# Tuning a minibinder against ThiS

The last residue of ThiS is a glycine, which carries sulfur in thiamine biosynthesis. The target here was ThiS from Campylobacterota, and the site comprised that glycine-rich tail, a neighboring strand surface and nearby loops. A 93-residue minibinder faced it with two helices. All structures and binding outcomes below were computed, not measured.

Target sequence: MIVIINGEVREFSENISIETVLKELSLDGKVMAAAINMEIVKQDNWASHTVKDGDKLELLDFVGGG

Starting binder: SPRKEFNDQVQDNITLLTLEARQEARKAKGKKKRLLKKLVKTMDGDLWTLDGIMDKAAAGITAGADENFAIAQQIAKNTKGYKKEFQKLLKIN

The predicted pose of the binder on its target:
């Protein structure tokens, strides 16, 4: 499965959630906001939102306290 | 609470605008790219401030709560200006 994350092409297993993607990127606990195809997905829904092939995932993270 | 709902809405609005501006900055070149990156940096600052305000509220901290909410209201006003600036920047060749 191909996902475009912050403009970069990445490859993942199929049938995985946004939450799993963040864990694989070592970003769990570090992301303030996520959007799939420019539609915000609330944090409470990251575990249940399955990422599809070709999805554009935009992540807003706060690294280093600012 | 009414304040939490307001803050959540402000955060959602400026977040989406910031992500849209970042996407357009990646596509852009020259002056357009530079100005879009500057707008993103300004919005990131407001997002950082808002995150700190919302963290304090979630922790039950009441000291300065009225002043912090006034700052969140100012960020909501700023976001209207950022939307106008973003639309102008999209028109640069």
């Amino acid at each position: 499965m191909i996902v475009i994350i912050n403009g970069e092409v990445r490859e993942f297993s199929e049938n995985i959630s946004i939450e799993t993607v963040l864990k694989e990127l070592s970003l769990d606990g570090k992301v303030m906001a996520a959007a799939i195809n420019m539609e915000i997905v609330k944090q409470d829904n990251w575990a249940s939102h399955t990422v599809k092939d070709g999805d554009k995932l935009e992540l807003l993270d706060f690294v280093g306290g600012g | 609470s009414p304040r939490k709902e307001f803050n959540d809405q402000v955060q959602d609005n400026i977040t989406l605008l910031t992500l849209e501006a970042r996407q357009e900055a990646r596509k852009a070149k020259g002056k357009k790219k530079r100005l879009l990156k500057k707008l993103v940096k300004t919005m990131d600052g407001d997002l950082w401030t808002l995150d700190g305000i919302m963290d304090k509220a979630a922790a039950g901290i009441t000291a300065g709560a009225d002043e912090n909410f006034a700052i969140a209201q100012q960020i909501a006003k700023n976001t209207k200006g950022y939307k106008k600036e973003f639309q102008k920047l999209l028109k640069i060749n």

## Round 1: R26I

The R26I variant was predicted to bind less tightly than the starting design. On binder helix 1, R26 had rested against target N6 and G7 and formed a salt bridge with target E58. Isoleucine cannot pair with a carboxylate, but its modelled placement was too uncertain to establish a cause. The start remained the running best.

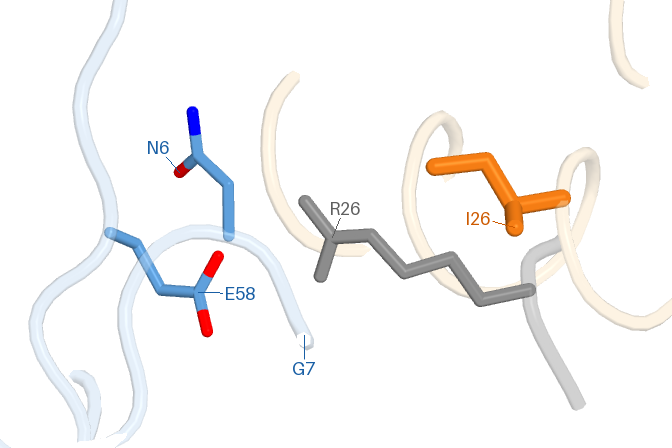
R26I near target N6, G7 and E58, with the old side chain in gray, the new one in orange and target residues in blue. Throughout, dashed lines are the polar contacts of just the one model drawn; only those that persist from model to model count as bonds in the text.

## Round 2: Q11F

Q11F gave a large gain in computed affinity. The helix 1 glutamine had only grazed target M32, whereas phenylalanine packed against both M32 and A33, plausibly a better match for these nonpolar residues. Binder D12 also picked up target I40, and binder R22 gained a hydrogen bond to target N6 and a salt bridge to target E58. Q11F was carried forward.

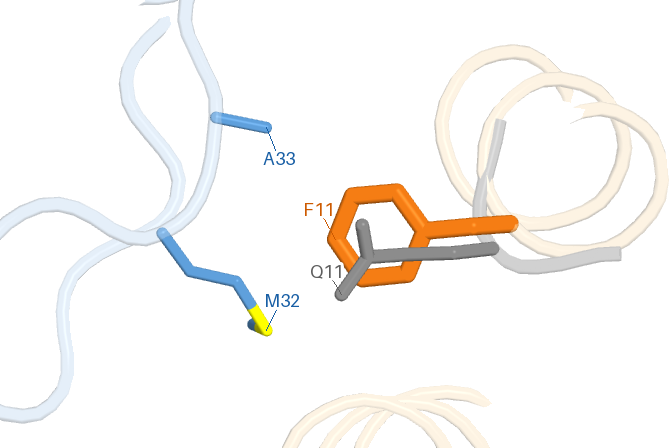
Q11F beside target M32 and A33.

## Round 3: D44K

D44K appeared beneficial to predicted binding and joined the running best. On helix 2, aspartate had hardly reached target L60. Lysine formed a salt bridge with target D61, hydrogen-bonded to the target backbone at D61, G65 and G66, and lay against those two glycines. An acidic tail with exposed carbonyls probably suited a long hydrogen-bond donor better than another acid.

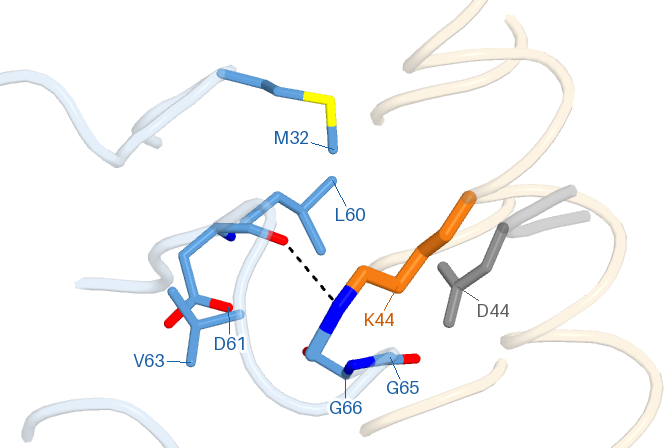
D44K with target L60, D61, G65 and G66.

## Round 4: L47K

Relative to the running best, L47K made a far poorer predicted binder and was dropped. The helix 2 leucine had packed against target M32. Lysine kept that contact, bonded to the M32 backbone and reached target L60, but binder F11 lost M32, and binder R22 and K44 lost contacts with target G66. Placing a charge among nonpolar side chains may have cost more than the hydrogen bond repaid.

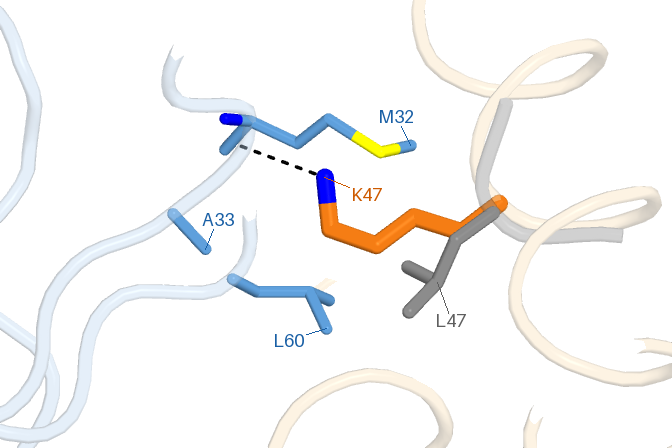
L47K with target M32, A33 and L60.

## Round 5: R22K and L47N

I'd call R22K with L47N a loser for modelled binding, and neither was kept. On helix 1, R22 had engaged target N6, E58 and the backbone of L59 and G66, while lysine retained only the L59 bond. Binder N47 set a polar amide against target M32 and L60. Either substitution could have been responsible.

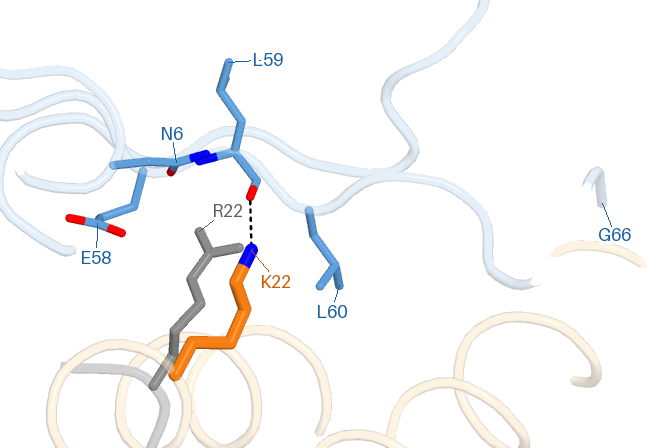
R22K with target N6, E58, L59 and G66.

## Round 6: R22F

After R22F, the binder showed a large loss in predicted affinity, so arginine stayed. Phenylalanine traded the polar network for packing against target N6 and L60. Binder F11 also lost target M32, and binder R26 lost its bond to the target N6 backbone. The rigid, bulky ring may have fitted this polar spot badly enough to disturb other contacts.

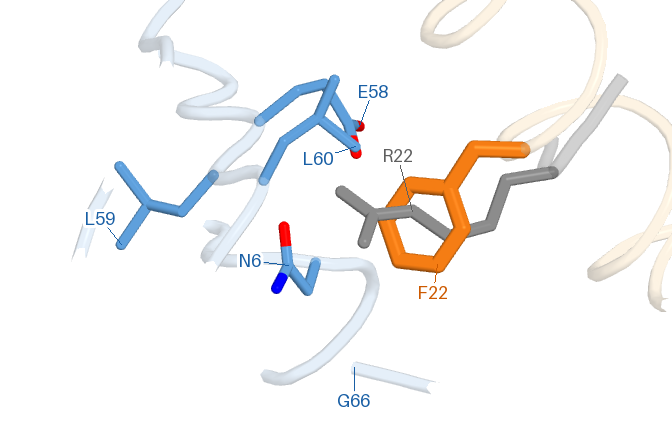
R22F among target N6, E58, L59 and L60.

## Round 7: D12L

The D12L variant was predicted to bind less tightly than the running best and was set aside. On helix 1, both side chains touched target I40, but only aspartate formed a salt bridge with target K42. Binder R22 and R26 each lost a hydrogen bond to the target backbone too. A negative charge near that lysine seemed more useful than extra hydrophobic surface.

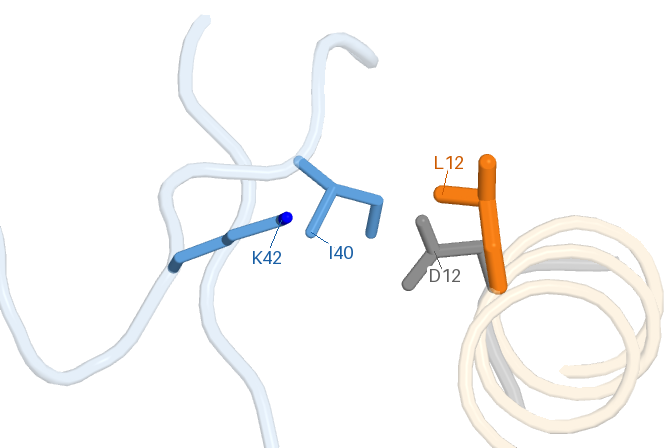
D12L beside target I40 and K42.

## Round 8: K44H

K44H produced essentially no change in computed affinity, and lysine was retained. Histidine gave up the salt bridge to target D61, yet bonded to the target backbone at D61 and G64 and packed against target M32 and G64. Binder D51 also gained target M32 and F62. Backbone bonds and added packing apparently could stand in for the charge pair.

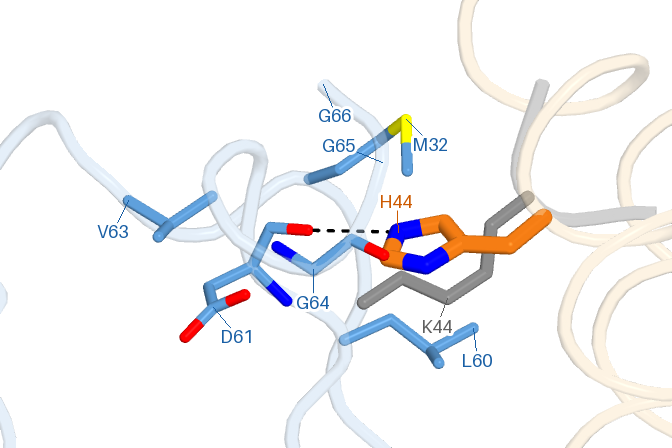
K44H with target M32, D61 and G64.

## Round 9: W48A and D51V

Together, W48A and D51V appeared beneficial to predicted binding, and both entered the running best. On helix 2, tryptophan had contacted target M32 and F62, while alanine kept only F62. Binder D51 had no stable partner at this stage, and valine added packing against target F62. Two compact nonpolar side chains may have accommodated that ring better, though neither substitution was tested alone.

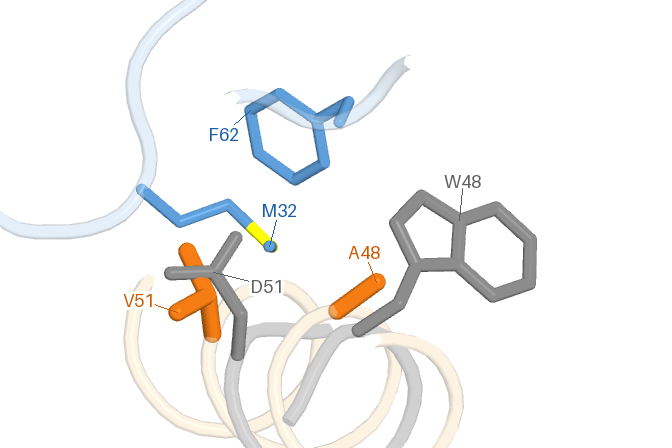
W48A and D51V with target M32 and F62.

## Round 10: T18D and K44M

Compared with the running best, T18D with K44M made a much poorer binder in the predictions, and the pair was discarded. Methionine packed against target M32 and L60 but lost all of lysine's polar bonds to target D61, V63 and G64. On helix 1, aspartate replaced threonine against target L60, putting a charge on a hydrophobic side chain. Binder R22 also lost its links to target N6 and E58. Both substitutions were plausible culprits.

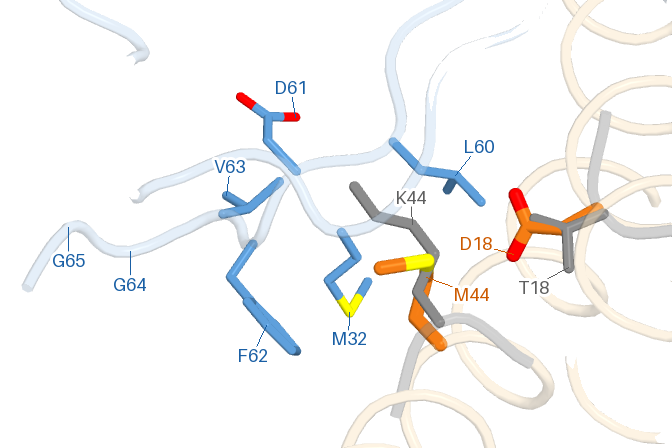
T18D and K44M with target M32, L60, D61, V63 and G64.

## Round 11: F11Y

I'd call F11Y neutral for predicted binding. Tyrosine preserved phenylalanine's packing against target A33 and K42 and added a hydrogen bond to the target M32 backbone. The shared aromatic ring probably did most of the work, with the new bond perhaps only repaying the hydroxyl's lost contact with water. The binder kept F11.

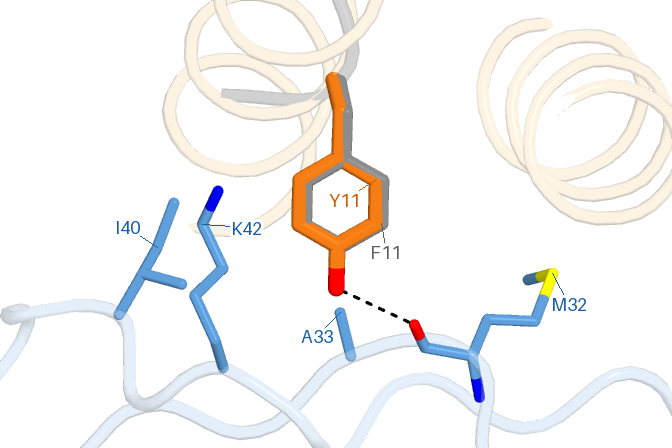
F11Y with target M32, A33, I40 and K42.

## Round 12: R26N

After R26N, modelled affinity was on par with the running best, which stayed unchanged. Arginine's contacts with target N6 and E58 disappeared, and asparagine found no lasting partner, while binder D8 gained a salt bridge to target K42. The bridge from binder R26 thus looked dispensable in this background, so its loss alone was a doubtful explanation for round 1.

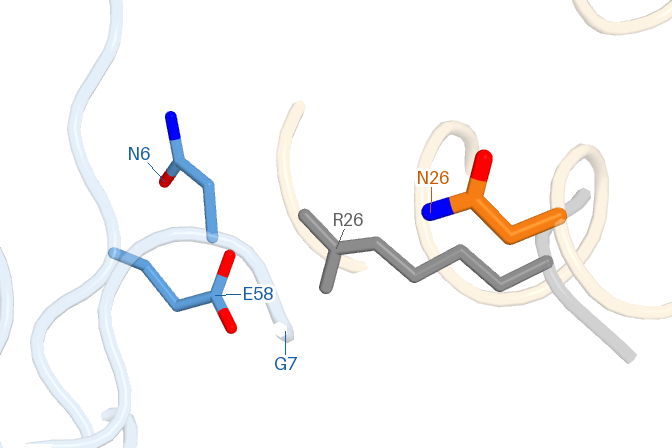
R26N near target N6, G7 and E58.

## Round 13: D12N and V51M

The variant carrying D12N and V51M was predicted to bind less tightly and was not kept. Asparagine held target I40 but lost the bridge to target K42, although binder D8 formed one. Methionine reached target M32 as well as F62, while binder A48 lost F62 and binder F11 lost target A33 and K42. The missing charge, the added bulk or both could have been at fault.

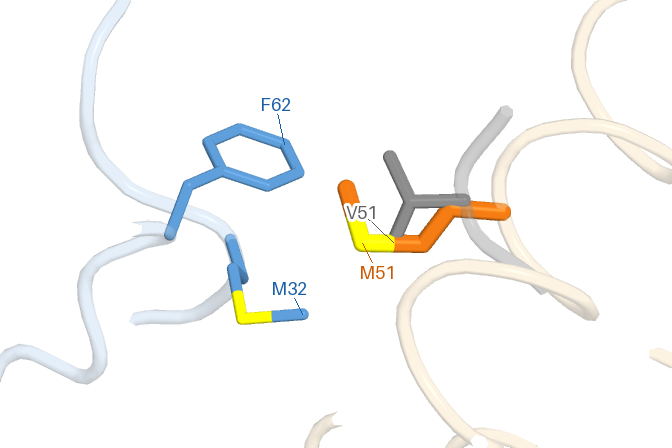
V51M beside target M32 and F62.

## Round 14: E20R and A48K

E20R with A48K left computed affinity about where it was, and neither was adopted. Binder position 20, on helix 1, only skimmed target M38 with either charge. Lysine at binder position 48 maintained the contact with target F62 and added M32, presumably through its hydrocarbon stem. Both positions seemed tolerant, though opposing effects could have cancelled.

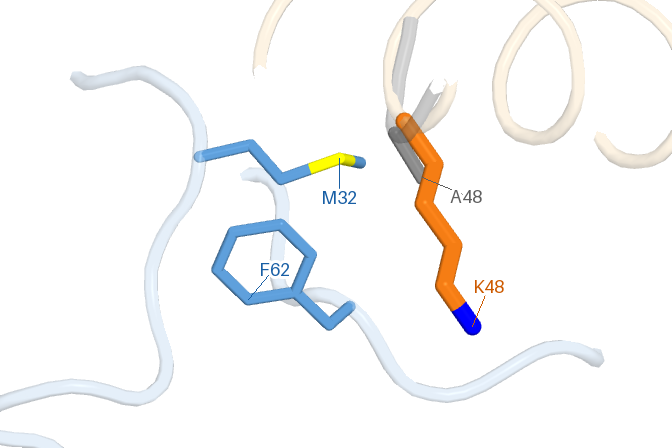
A48K beside target M32 and F62.

## Round 15: D12E

D12E appeared inconsequential for predicted binding, so aspartate stayed. Glutamate still touched target I40, but the salt bridge with target K42 passed to binder D8, and binder K4 came close to that same positive charge. Alongside rounds 7 and 13, this suggested that an acid at binder position 12 mattered more than one particular bridge.

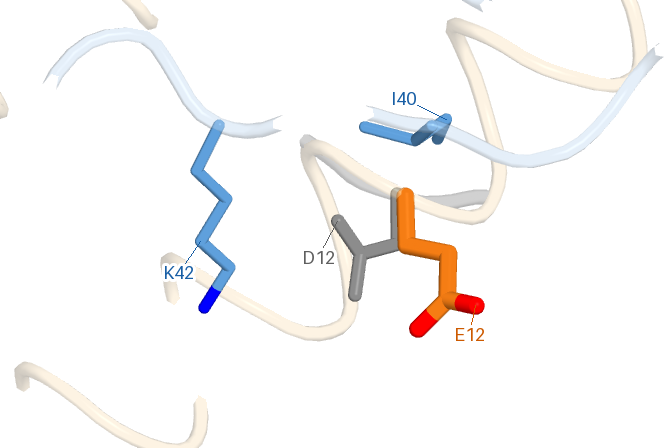
D12E with target I40 and K42.

## Round 16: K44R

Relative to the running best, K44R made an equivalent predicted binder and was not carried forward. Arginine kept the salt bridge and backbone bond to target D61 while losing lysine's contacts with target M32, V63 and G64. Lysine, histidine and arginine all bonded to the D61 backbone, which may have been the feature that counted.

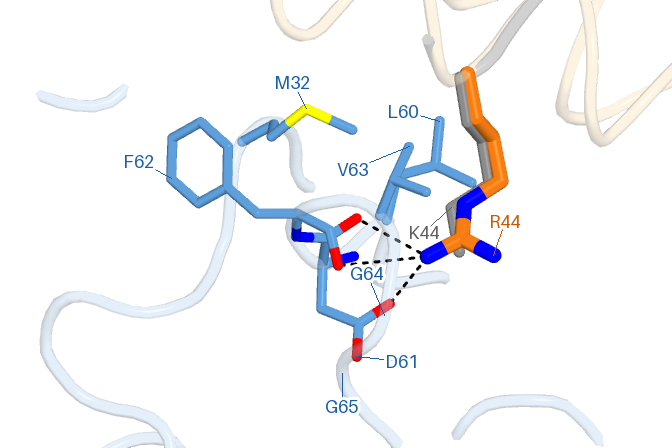
K44R with target M32, D61, V63 and G64.

## Round 17: L16F

I'd rate L16F neutral for modelled binding. The helix 1 leucine had packed against target I40, whereas phenylalanine merely brushed target M38 and I40. Since loosening that contact made little difference, the position was probably peripheral. Leucine remained.

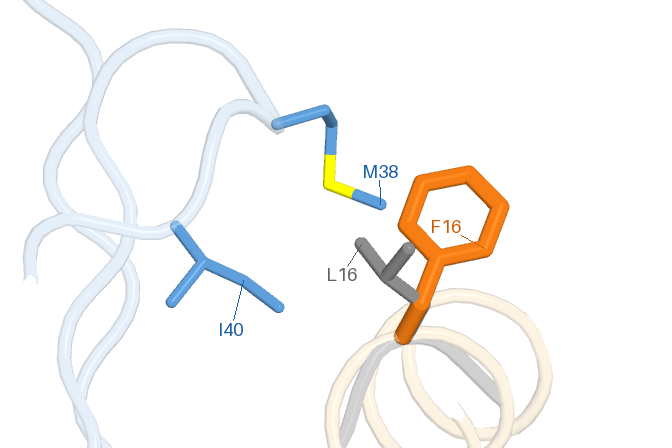
L16F near target M38 and I40.

## Round 18: R22V

After R22V, predicted affinity roughly matched the running best, and arginine was retained. Valine lost the bonds to target N6, E58 and L59 and made only glancing contact with target L60 and G66. Binder Q23 gained a hydrogen bond to target E58, possibly compensating. The large penalty for R22F therefore more likely reflected the ring than the missing arginine, although the backgrounds differed.

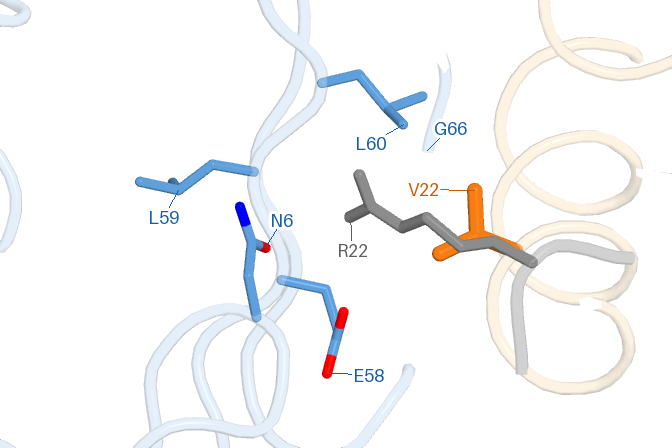
R22V with target N6, E58, L59, L60 and G66.

## The overall best design

The best design carried Q11F, D44K, W48A and D51V. It was predicted to bind far better than the start, with a confidently modelled interface.

Final binder: SPRKEFNDQVFDNITLLTLEARQEARKAKGKKKRLLKKLVKTMKGDLATLVGIMDKAAAGITAGADENFAIAQQIAKNTKGYKKEFQKLLKIN

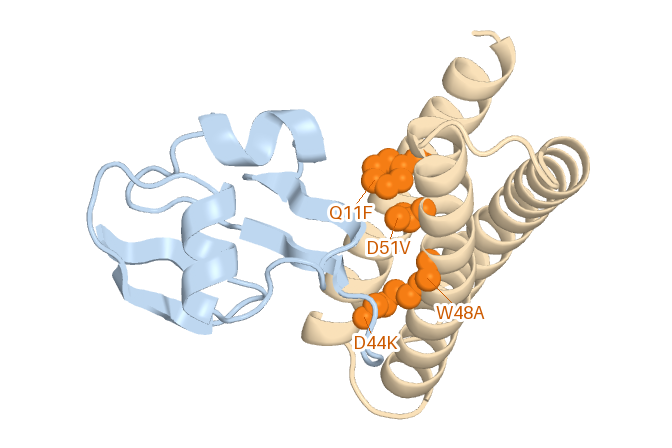
The whole final complex, with the target in pale blue, the binder in pale orange and side chains that differ from the start as orange spheres.

## What ThiS wants from a binder

On binder helix 1, the predictions favored an aromatic ring at position 11, beside target A33, and an acid at position 12, near target I40 and K42. Binder T15, T18, L19 and Q23 covered the surface around target M38, I40 and L60, though none was varied alone. Binder R22 and R26 paired with target E58, but each could be replaced by a particular smaller residue.

On helix 2, the predictions favored a hydrogen-bond donor at position 44 (lysine, arginine or histidine) reaching target D61 and its backbone. They also favored leucine at 47 against target M32 and L60, and the compact pairing of A48 and V51 against target F62.

The binder substitutions to avoid, by these predictions, were lysine at 47, phenylalanine at 22, isoleucine at 26 and leucine at 12, along with a return to aspartate at 44. T18D with K44M, R22K with L47N, and D12N with V51M were disfavored as pairs. Extra contacts alone did not ensure better predicted binding, which seemed to depend on matching each side chain's size and polarity to its patch of the target.